The starting design is a nanobody directed at a DUF4406 domain-containing protein from Pseudomonadota. Every complex described here is a computed model, so the binding outcomes are predictions rather than measurements.

Target sequence: MIHLYISGPMTGLPDFNRPAFHQAAAELRAAGYQVTNPAEKDTPTEAPWIEHMRADVKAMMDCDGVALLDGWSASRGANIEVHLAHGLGLPVHGVFVWRCGLVHLPTQPIMEG

Starting nanobody: EVQLVESGGGLVQPGGSLTLSCAASGSTSIFYLMAWYRQAPGKKRELVAGINLSLKAGYMDSVKGRFTISRDNAKNSVYLQMNSLRAEDTAVYYCAALKEELYHAVFDYWGQGTLVTVSS

In silico complex, binder last:
């Protein structure tokens, strides 16, 4: 089962953009993916941003790819995740592309990209 | 330089049909993924349909059964057959292409768009 990490903007959006994360998680799970959704963590809002970021990056490292929400390019955290995914050869695509099964993943470990 | 050139847009009545075409110029590479996006006035650009190298296609819900995406790998071309058109399909349609399988967040190449107007 392909395991996806959802990346997208949270800070400065209504309810930290949780509805968009939860909708994407539901769609991807219905499409047959295992999903790590950062919005499902019970993480105190008072925790420093860096502690949230470290936890999220650790969770992303266990995934096979990254599913992007709209607005990711304006998010500091999402840009870090995308940059790291790029350096590690993890595929990164919009949620729709994953949901429709348009990504072919190799059976081998991630190739340098 | 690779450029994507869309054609086939125009004015059509509700219930009508159009075929959009998109051809890559300046490329000998086969694209991993090709797609059609659209943007209506005042709305965000949205992915309409995509098709991969194995010819697997995906569609947004509102166009399933009405639109068909296809591609010609030898020509690096993608097509969108649009049937049973509705006023809500009015938009600028953009062709997009992704060069490689394992990278990155965004499509590498975008066309300039072709306008589809569905009006009585």
């Amino acid at each position: 089962m392909i395991h996806l990490y959802i990346s997208g903007p949270m800070t400065g959006l209504p309810d930290f953009n949780r509805p968009a994360f939860h909708q994407a998680a539901a769609e991807l799970r219905a499409a047959g993916y295992q999903v790590t959704n950062p919005a499902e963590k019970d993480t105190p809002t008072e925790a420093p941003w860096i502690e949230h970021m470290r936890a999220d990056v650790k969770a992303m490292m266990d995934c096979d790819g990254v599913a992007l929400l709209d607005g990711w390019s304006a998010s500091r955290g999402a840009n870090i995740e995308v940059h790291l995914a790029h350096g590690l050869g993890l595929p990164v695509h919009g949620v729709f592309v994953w949901r429709c099964g348009l990504v072919h993943l190799p059976t081998q470990p991630i190739m340098e990209g | 330089e690779v450029q994507l050139v869309e054609s086939g847009g125009g004015l059509v009545q509700p219930g009508g049909s159009l075929t959009l075409s998109c051809a890559a110029s300046g490329s000998t590479s086969i694209f991993y993924l090709m797609a059609w996006y659209r943007q209506a006035p005042g709305k965000k650009r949205e992915l309409v349909a995509g098709i991969n190298l194995s010819l697997k296609a995906g569609y947004m819900d509102s166009v399933k059964g009405r639109f068909t995406i296809s591609r010609d790998n030898a020509k690096n071309s993608v097509y969108l057959q649009m049937n049973s058109l509705r006023a809500e399909d009015t938009a600028v349609y953009y062709c997009a292409a992704l060069k490689e399988e394992l990278y990155h967040a965004v499509f590498d190449y975008w066309g300039q768009g072709t306008l589809v107007t569905v009006s009585s």

Numbering runs sequentially along each chain, without an antibody scheme. Target residues are always marked as such, and all others are the binder's. In CDR1, Tyr32 hydrogen-bonds to the backbone of target His104, and Leu33 rests against target Val97 and Leu102. Framework Leu47 meets target Phe96, while Lys56 in CDR2 lies against target Gly101. In CDR3, Tyr103 contacts target His86 and Ala105 contacts target Trp72.

What happens when Leu33Phe enlarges the side chain against target Val97 and Leu102, while Gly58Lys replaces a CDR2 glycine grazing target Phe96, Cys100 and Leu102? Predicted affinity decreases sharply, and the mutant cannot be placed reliably on the target. Crowding is plausible, though either substitution could be responsible.

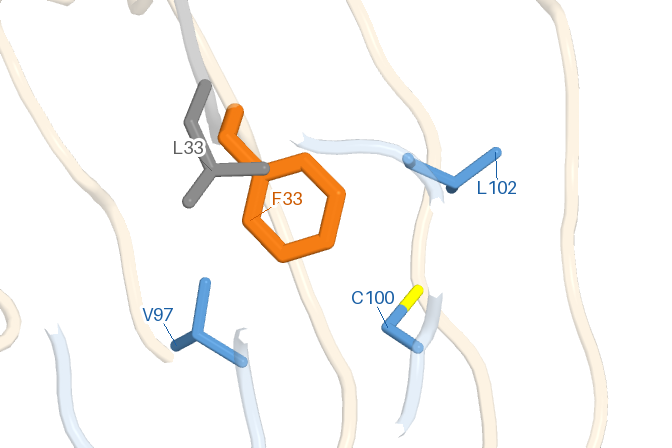
Leu33Phe is shown with the old side chain gray, the new one orange, and target Val97, Cys100 and Leu102 blue. These views use one predicted model apiece and draw its polar contacts as dashes; the text counts only contacts that most of the models share.

Glu101 in CDR3 brushes target His93, His104 and Leu105. How does Glu101Pro fare? Predicted affinity is essentially unchanged, so the starting design stays. Proline makes no lasting contact, while Tyr103 gains one with target Gly89. The glutamate side chain apparently contributes little.

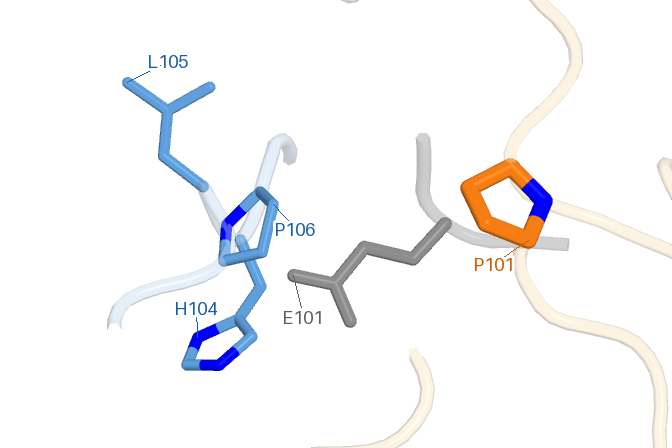
Glu101Pro is shown with target His104, Leu105 and Pro106.

What does Gly58Tyr do alone, at the glycine near target Phe96, Cys100 and Leu102? It is computed to be unfavorable, and the binding geometry becomes uncertain. Having no side chain, glycine may permit a close approach that a ring obstructs.

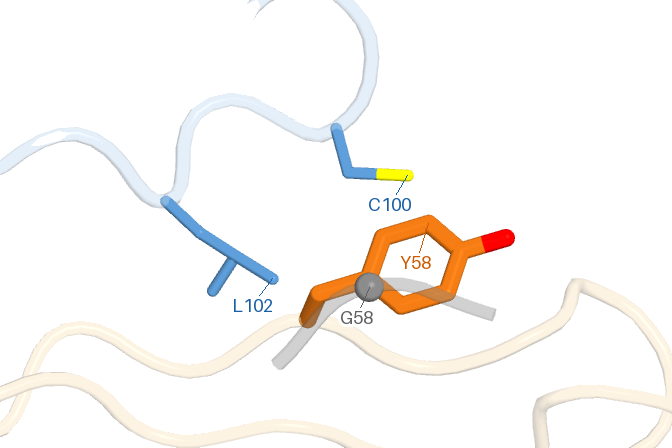
Gly58Tyr appears beside target Cys100 and Leu102.

Gly50 in CDR2 lightly touches target Leu102, and the binder's own Leu102 in CDR3 has no regular partner. What follows from Gly50Phe with Leu102Val? The pair is computed to be strongly unfavorable, with no dependable binding arrangement. Phenylalanine may lack room, but its effect cannot be separated from the valine's.

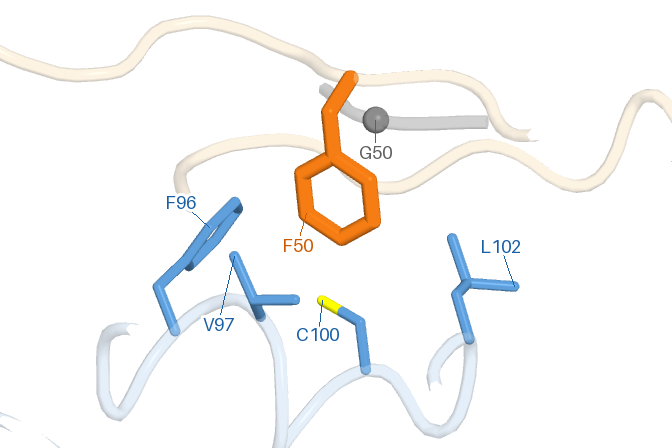
Gly50Phe is drawn with target Phe96, Val97, Cys100 and Leu102.

Leu53 in CDR2 makes no consistent contact with the target. How does Leu53Asn compare? Predicted affinity increases, and this mutant becomes the best design so far. Asn53 just reaches target His104. A small amide may suit that polar neighbor better than a hydrophobic leucine, although so light a contact is only a partial explanation.

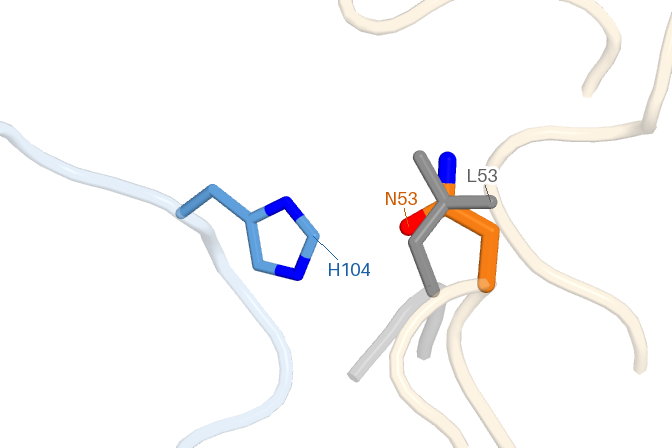
Leu53Asn is shown with target His104.

With Asn53 near target His104 and Lys56 against target Gly101 and Leu102, what comes of Asn53Gln plus Lys56Leu? Predicted affinity decreases greatly, and the model finds no convincing placement. The longer amide or the branched, uncharged leucine may fit this target loop poorly.

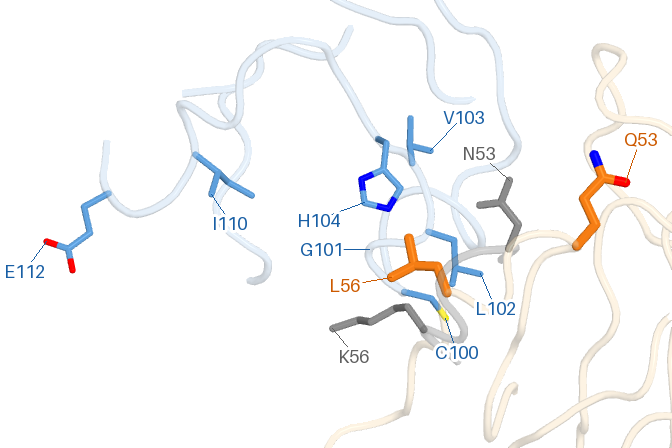
Lys56Leu and Asn53Gln appear with target residues including Gly101, Leu102 and His104.

Asn52 in CDR2 hydrogen-bonds to the backbone of target Leu102 and to target His104. What is the effect of Asn52Gln? It is computed to be highly unfavorable, leaving no well-defined complex. Glutamine keeps the amide but adds a methylene, which suggests that these bonds depend on exact reach.

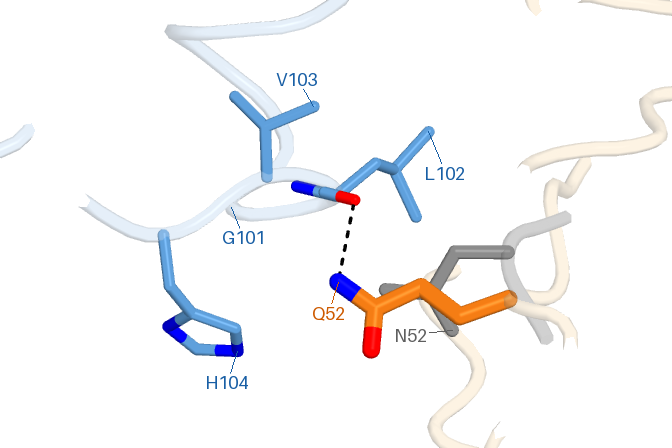
Asn52Gln is drawn with target Gly101, Leu102, Val103 and His104.

Suppose Asn52Asp alters that same hydrogen-bonding residue while Leu33Phe alters the contact with target Val97 and Leu102. Which way does the prediction move? Predicted affinity decreases. The binder shifts, with Phe33 against target Phe96, Cys100 and Leu102, and Asp52 only skimming target Leu102. Tyr32 and Ser54 lose their hold on target His104. In exchange, Tyr103 meets target Val82 and hydrogen-bonds to target His86, and binder His104 pairs backbones with target Gly94. Aspartate lacks asparagine's side-chain hydrogen-bond donor, which could loosen CDR2, but the larger Phe33 could also drive the shift.

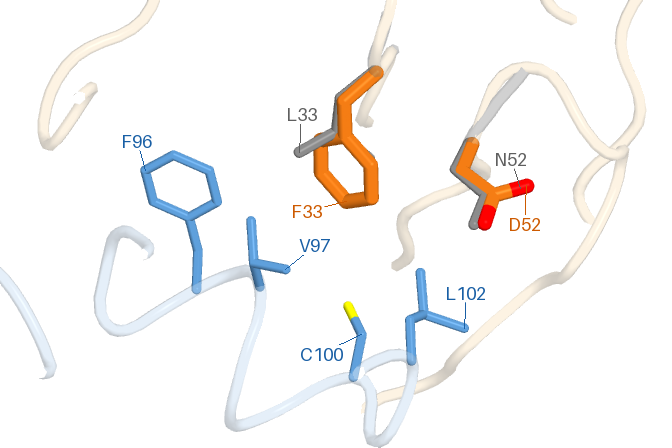
Leu33Phe and Asn52Asp are shown with target Phe96, Val97, Cys100 and Leu102, the old binder laid onto the new pose.

How does Gly58Phe fare at the glycine bordering target Phe96, Cys100 and Leu102? It is computed to be very unfavorable, and the binder's position is unresolved. Since rings with and without a hydroxyl both do poorly here, bulk is the likely problem.

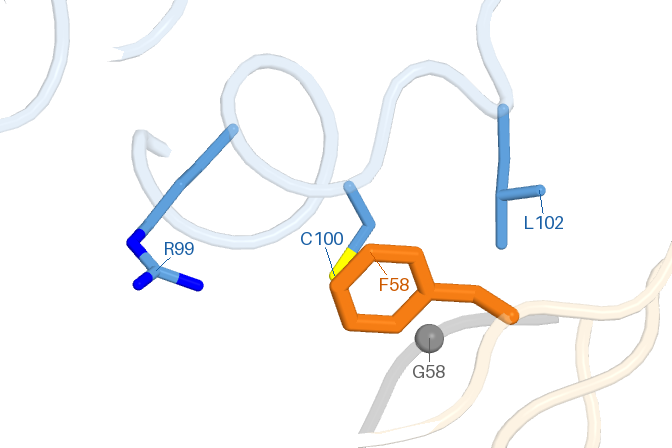
Gly58Phe appears with target Arg99, Cys100 and Leu102.

Ala105 sits against target Trp72. What does Ala105Val change? Predicted affinity stays about level, and alanine is retained. Valine contacts target Leu68 instead, so one hydrophobic contact seems to be traded for another of similar worth.

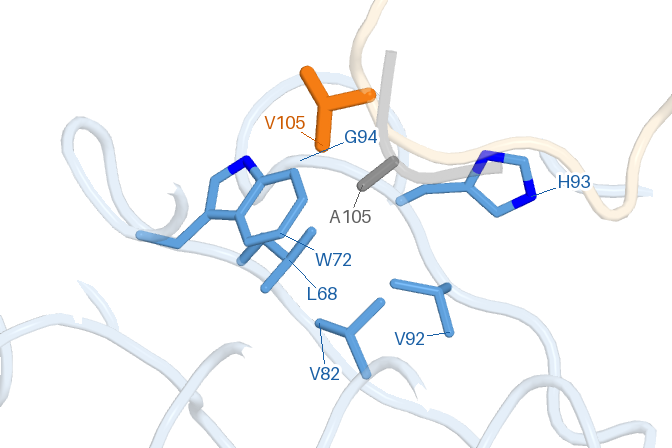
Ala105Val is drawn with target residues including Leu68, Trp72 and Val92.

Ser54 in CDR2 hydrogen-bonds to target His104, whereas Lys99 in CDR3 has no stable target contact. What results from Ser54Arg with Lys99Gly? The combination is computed to be favorable, and both are carried forward. Arg54 lies against target His104, Gly99 still has no partner, and binder Leu102 gains a backbone hydrogen bond with target Val92. Arginine may offer the histidine more surface, or glycine may let CDR3 settle; this mutant cannot distinguish the two.

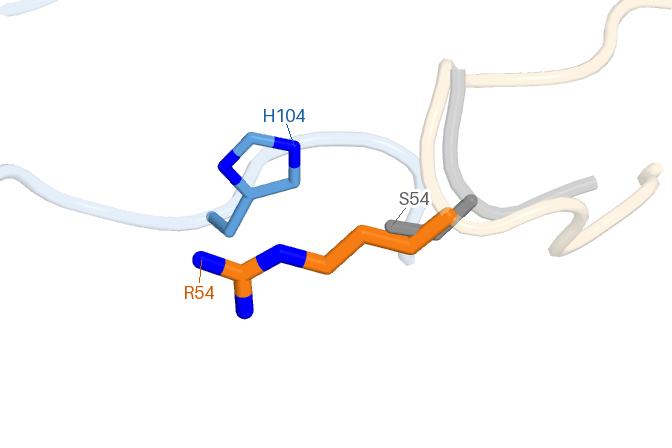
Ser54Arg is shown beside target His104.

Gly50 now grazes target Phe96 and Leu102, and Lys56 still leans on target Gly101 and Leu102. What about Gly50Lys with Lys56Val? Predicted affinity decreases steeply, and no trustworthy pose emerges. Lysine may force a charge into a tight hydrophobic spot, and valine may be too short to preserve the contacts at position 56.

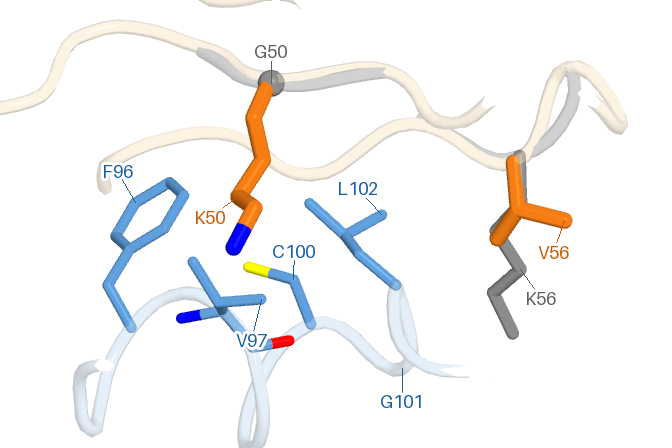
Gly50Lys and Lys56Val are laid onto the earlier design's pose, with target Phe96, Val97, Cys100, Gly101 and Leu102.

Both Gly50 and Gly58 skim target Phe96 and Leu102, and Gly58 also reaches target Cys100. How do Gly50Phe and Gly58Met behave together? They are computed to be strongly unfavorable, with no clear mode of binding. Both new side chains are hydrophobic, like the patch they face, so space probably matters more here than matching chemistry.

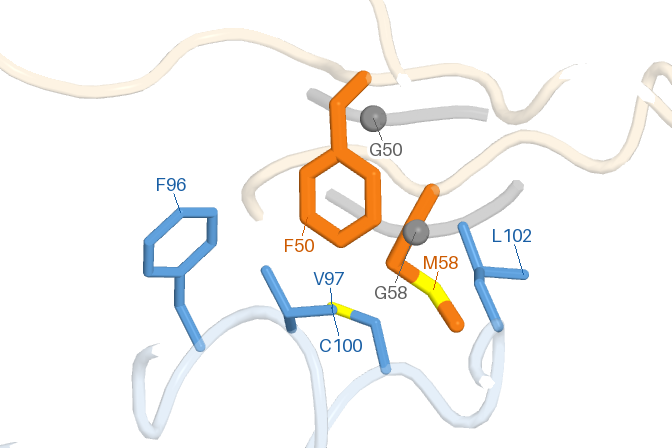
Gly50Phe and Gly58Met appear with target Phe96, Val97, Cys100 and Leu102.

The binder's His104, in CDR3, makes glancing contact with target Val92 and His93. What does His104Gly do? Predicted affinity increases, giving a new best design so far. Gly104 forms a backbone-to-backbone hydrogen bond with target Val92, the Glu101 backbone bonds to target His93, and Asn52 settles against target Leu102. Removing the side chain probably lets CDR3 lie closer along the target strand.

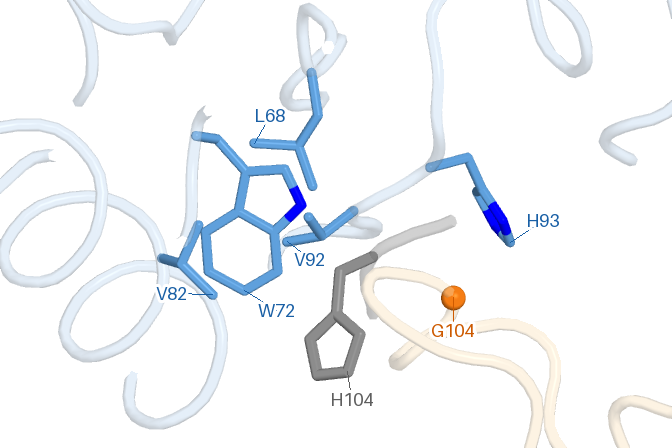
Binder His104Gly is drawn with target Leu68, Trp72, Val82, Val92 and His93.

Asn52 now both touches target Leu102 and hydrogen-bonds to its backbone. How does Asn52Met compare? There is a large decrease in predicted affinity, and the complex cannot be modeled with confidence. Methionine is longer and cannot donate a side-chain hydrogen bond, which again points to a need for a short amide.

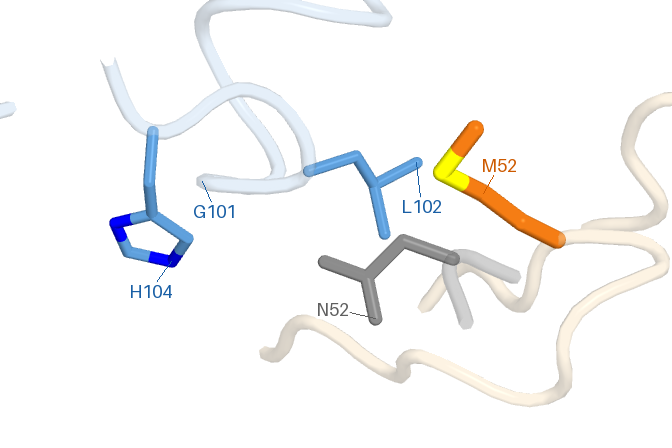
Asn52Met is shown with target Gly101, Leu102 and His104.

What does Glu101Pro do now that the Glu101 backbone bonds to target His93? In this setting it is computed to be unfavorable. Proline keeps that bond, but Arg54 loses a hydrogen bond to target His104. A rigid residue that was tolerated earlier may be harder to accommodate once CDR3 follows the strand, though the contacts do not establish this.

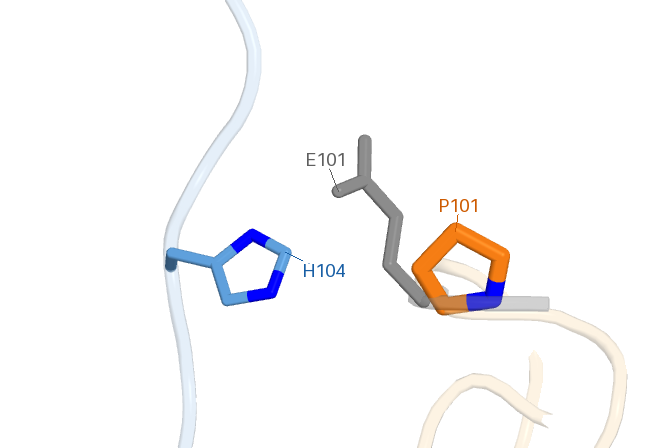
Glu101Pro appears with target His104.

Gly50 lies close to target Phe96 and Leu102, and Tyr103 rests on target His86. What is the result of Gly50Tyr with Tyr103Thr? Predicted affinity decreases dramatically, and the mutant has no settled placement. Crowding at position 50, loss of the aromatic contact at position 103, or both could account for it.

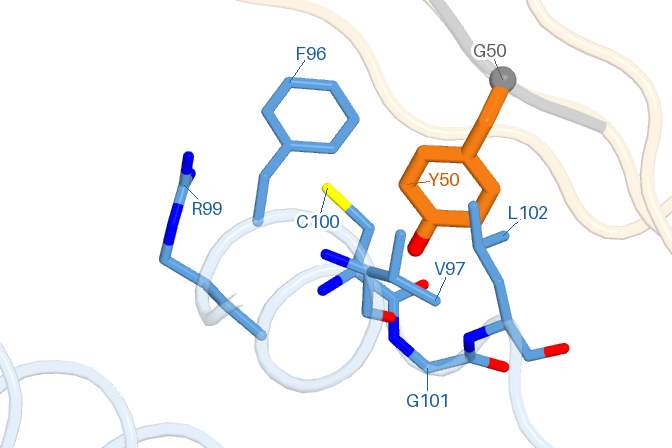
Gly50Tyr is laid onto the earlier design's pose, with target residues including Phe96, Val97 and Leu102.

Glu101 bonds through its backbone to target His93, and Val106 in CDR3 only brushes target Trp72. What happens with Glu101Trp plus Val106Glu? The pair is computed to be favorable and is kept. Trp101 retains the backbone bond and spreads over target Pro91, Leu105 and Pro106, while Glu106 lies against target Trp72. Arg54 loses its hydrogen bond to target His104. The added packing plausibly outweighs that loss, since a broad indole suits a proline and leucine surface, but neither substitution is tested alone.

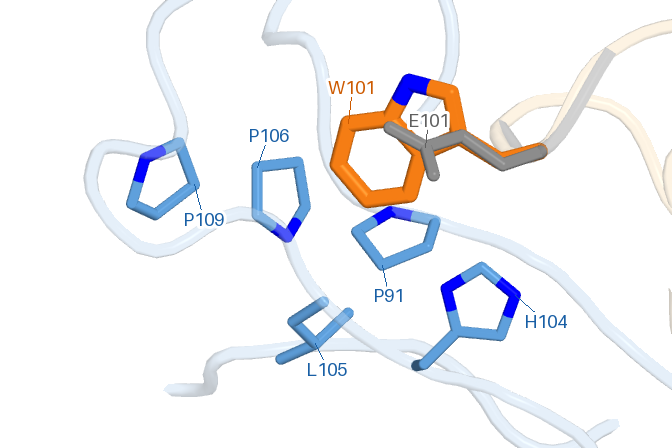
Glu101Trp is drawn with target Pro91, His104, Leu105, Pro106 and Pro109.

This last mutant is the best overall. It carries Leu53Asn, Ser54Arg, Lys99Gly, Glu101Trp, His104Gly and Val106Glu, with a confidently modeled interface and a predicted affinity far above that of the start.

Final nanobody: EVQLVESGGGLVQPGGSLTLSCAASGSTSIFYLMAWYRQAPGKKRELVAGINNRLKAGYMDSVKGRFTISRDNAKNSVYLQMNSLRAEDTAVYYCAALGEWLYGAEFDYWGQGTLVTVSS

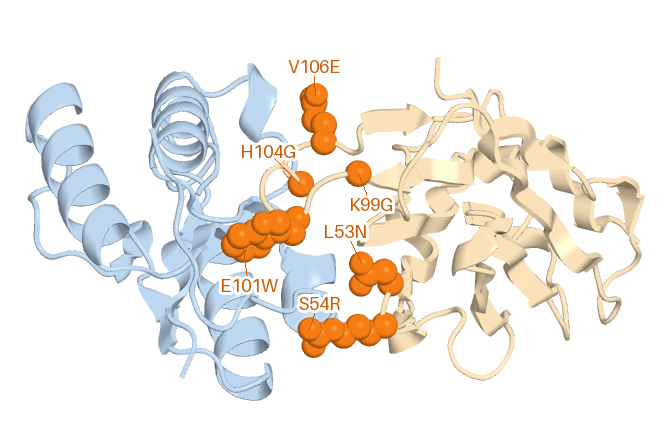
The final complex is shown with the target pale blue, the binder pale orange, and side chains that differ from the start as orange spheres.

The predictions favor a binder that holds two neighboring parts of this target. One is the helix and loop from target Phe96 to target His104. There, Leu33 and Leu47 supply hydrophobic contacts, Lys56 lies along the loop, and Tyr32 and Asn52 hydrogen-bond to its backbone. Position 52 is best served by asparagine, while polar side chains at 53 and 54 suit target His104.

The other is the strand containing target Val92 and His93, which CDR3 engages through backbone hydrogen bonds, helped by glycine at binder position 104. Around it, the favored design places a broad aromatic at 101, a leucine at 102 against target Gly89, Pro91 and Met111, and Tyr103 against target His86. Ala105 and Glu106 meet target Trp72, with valine tolerated at 105 in an earlier design.

The predictions argue against lengthening Asn52, putting proline at 101 once CDR3 pairs with the strand, or adding bulk at Gly58. Gly50 and Lys56 also seem best left alone, although they are only ever replaced alongside other substitutions.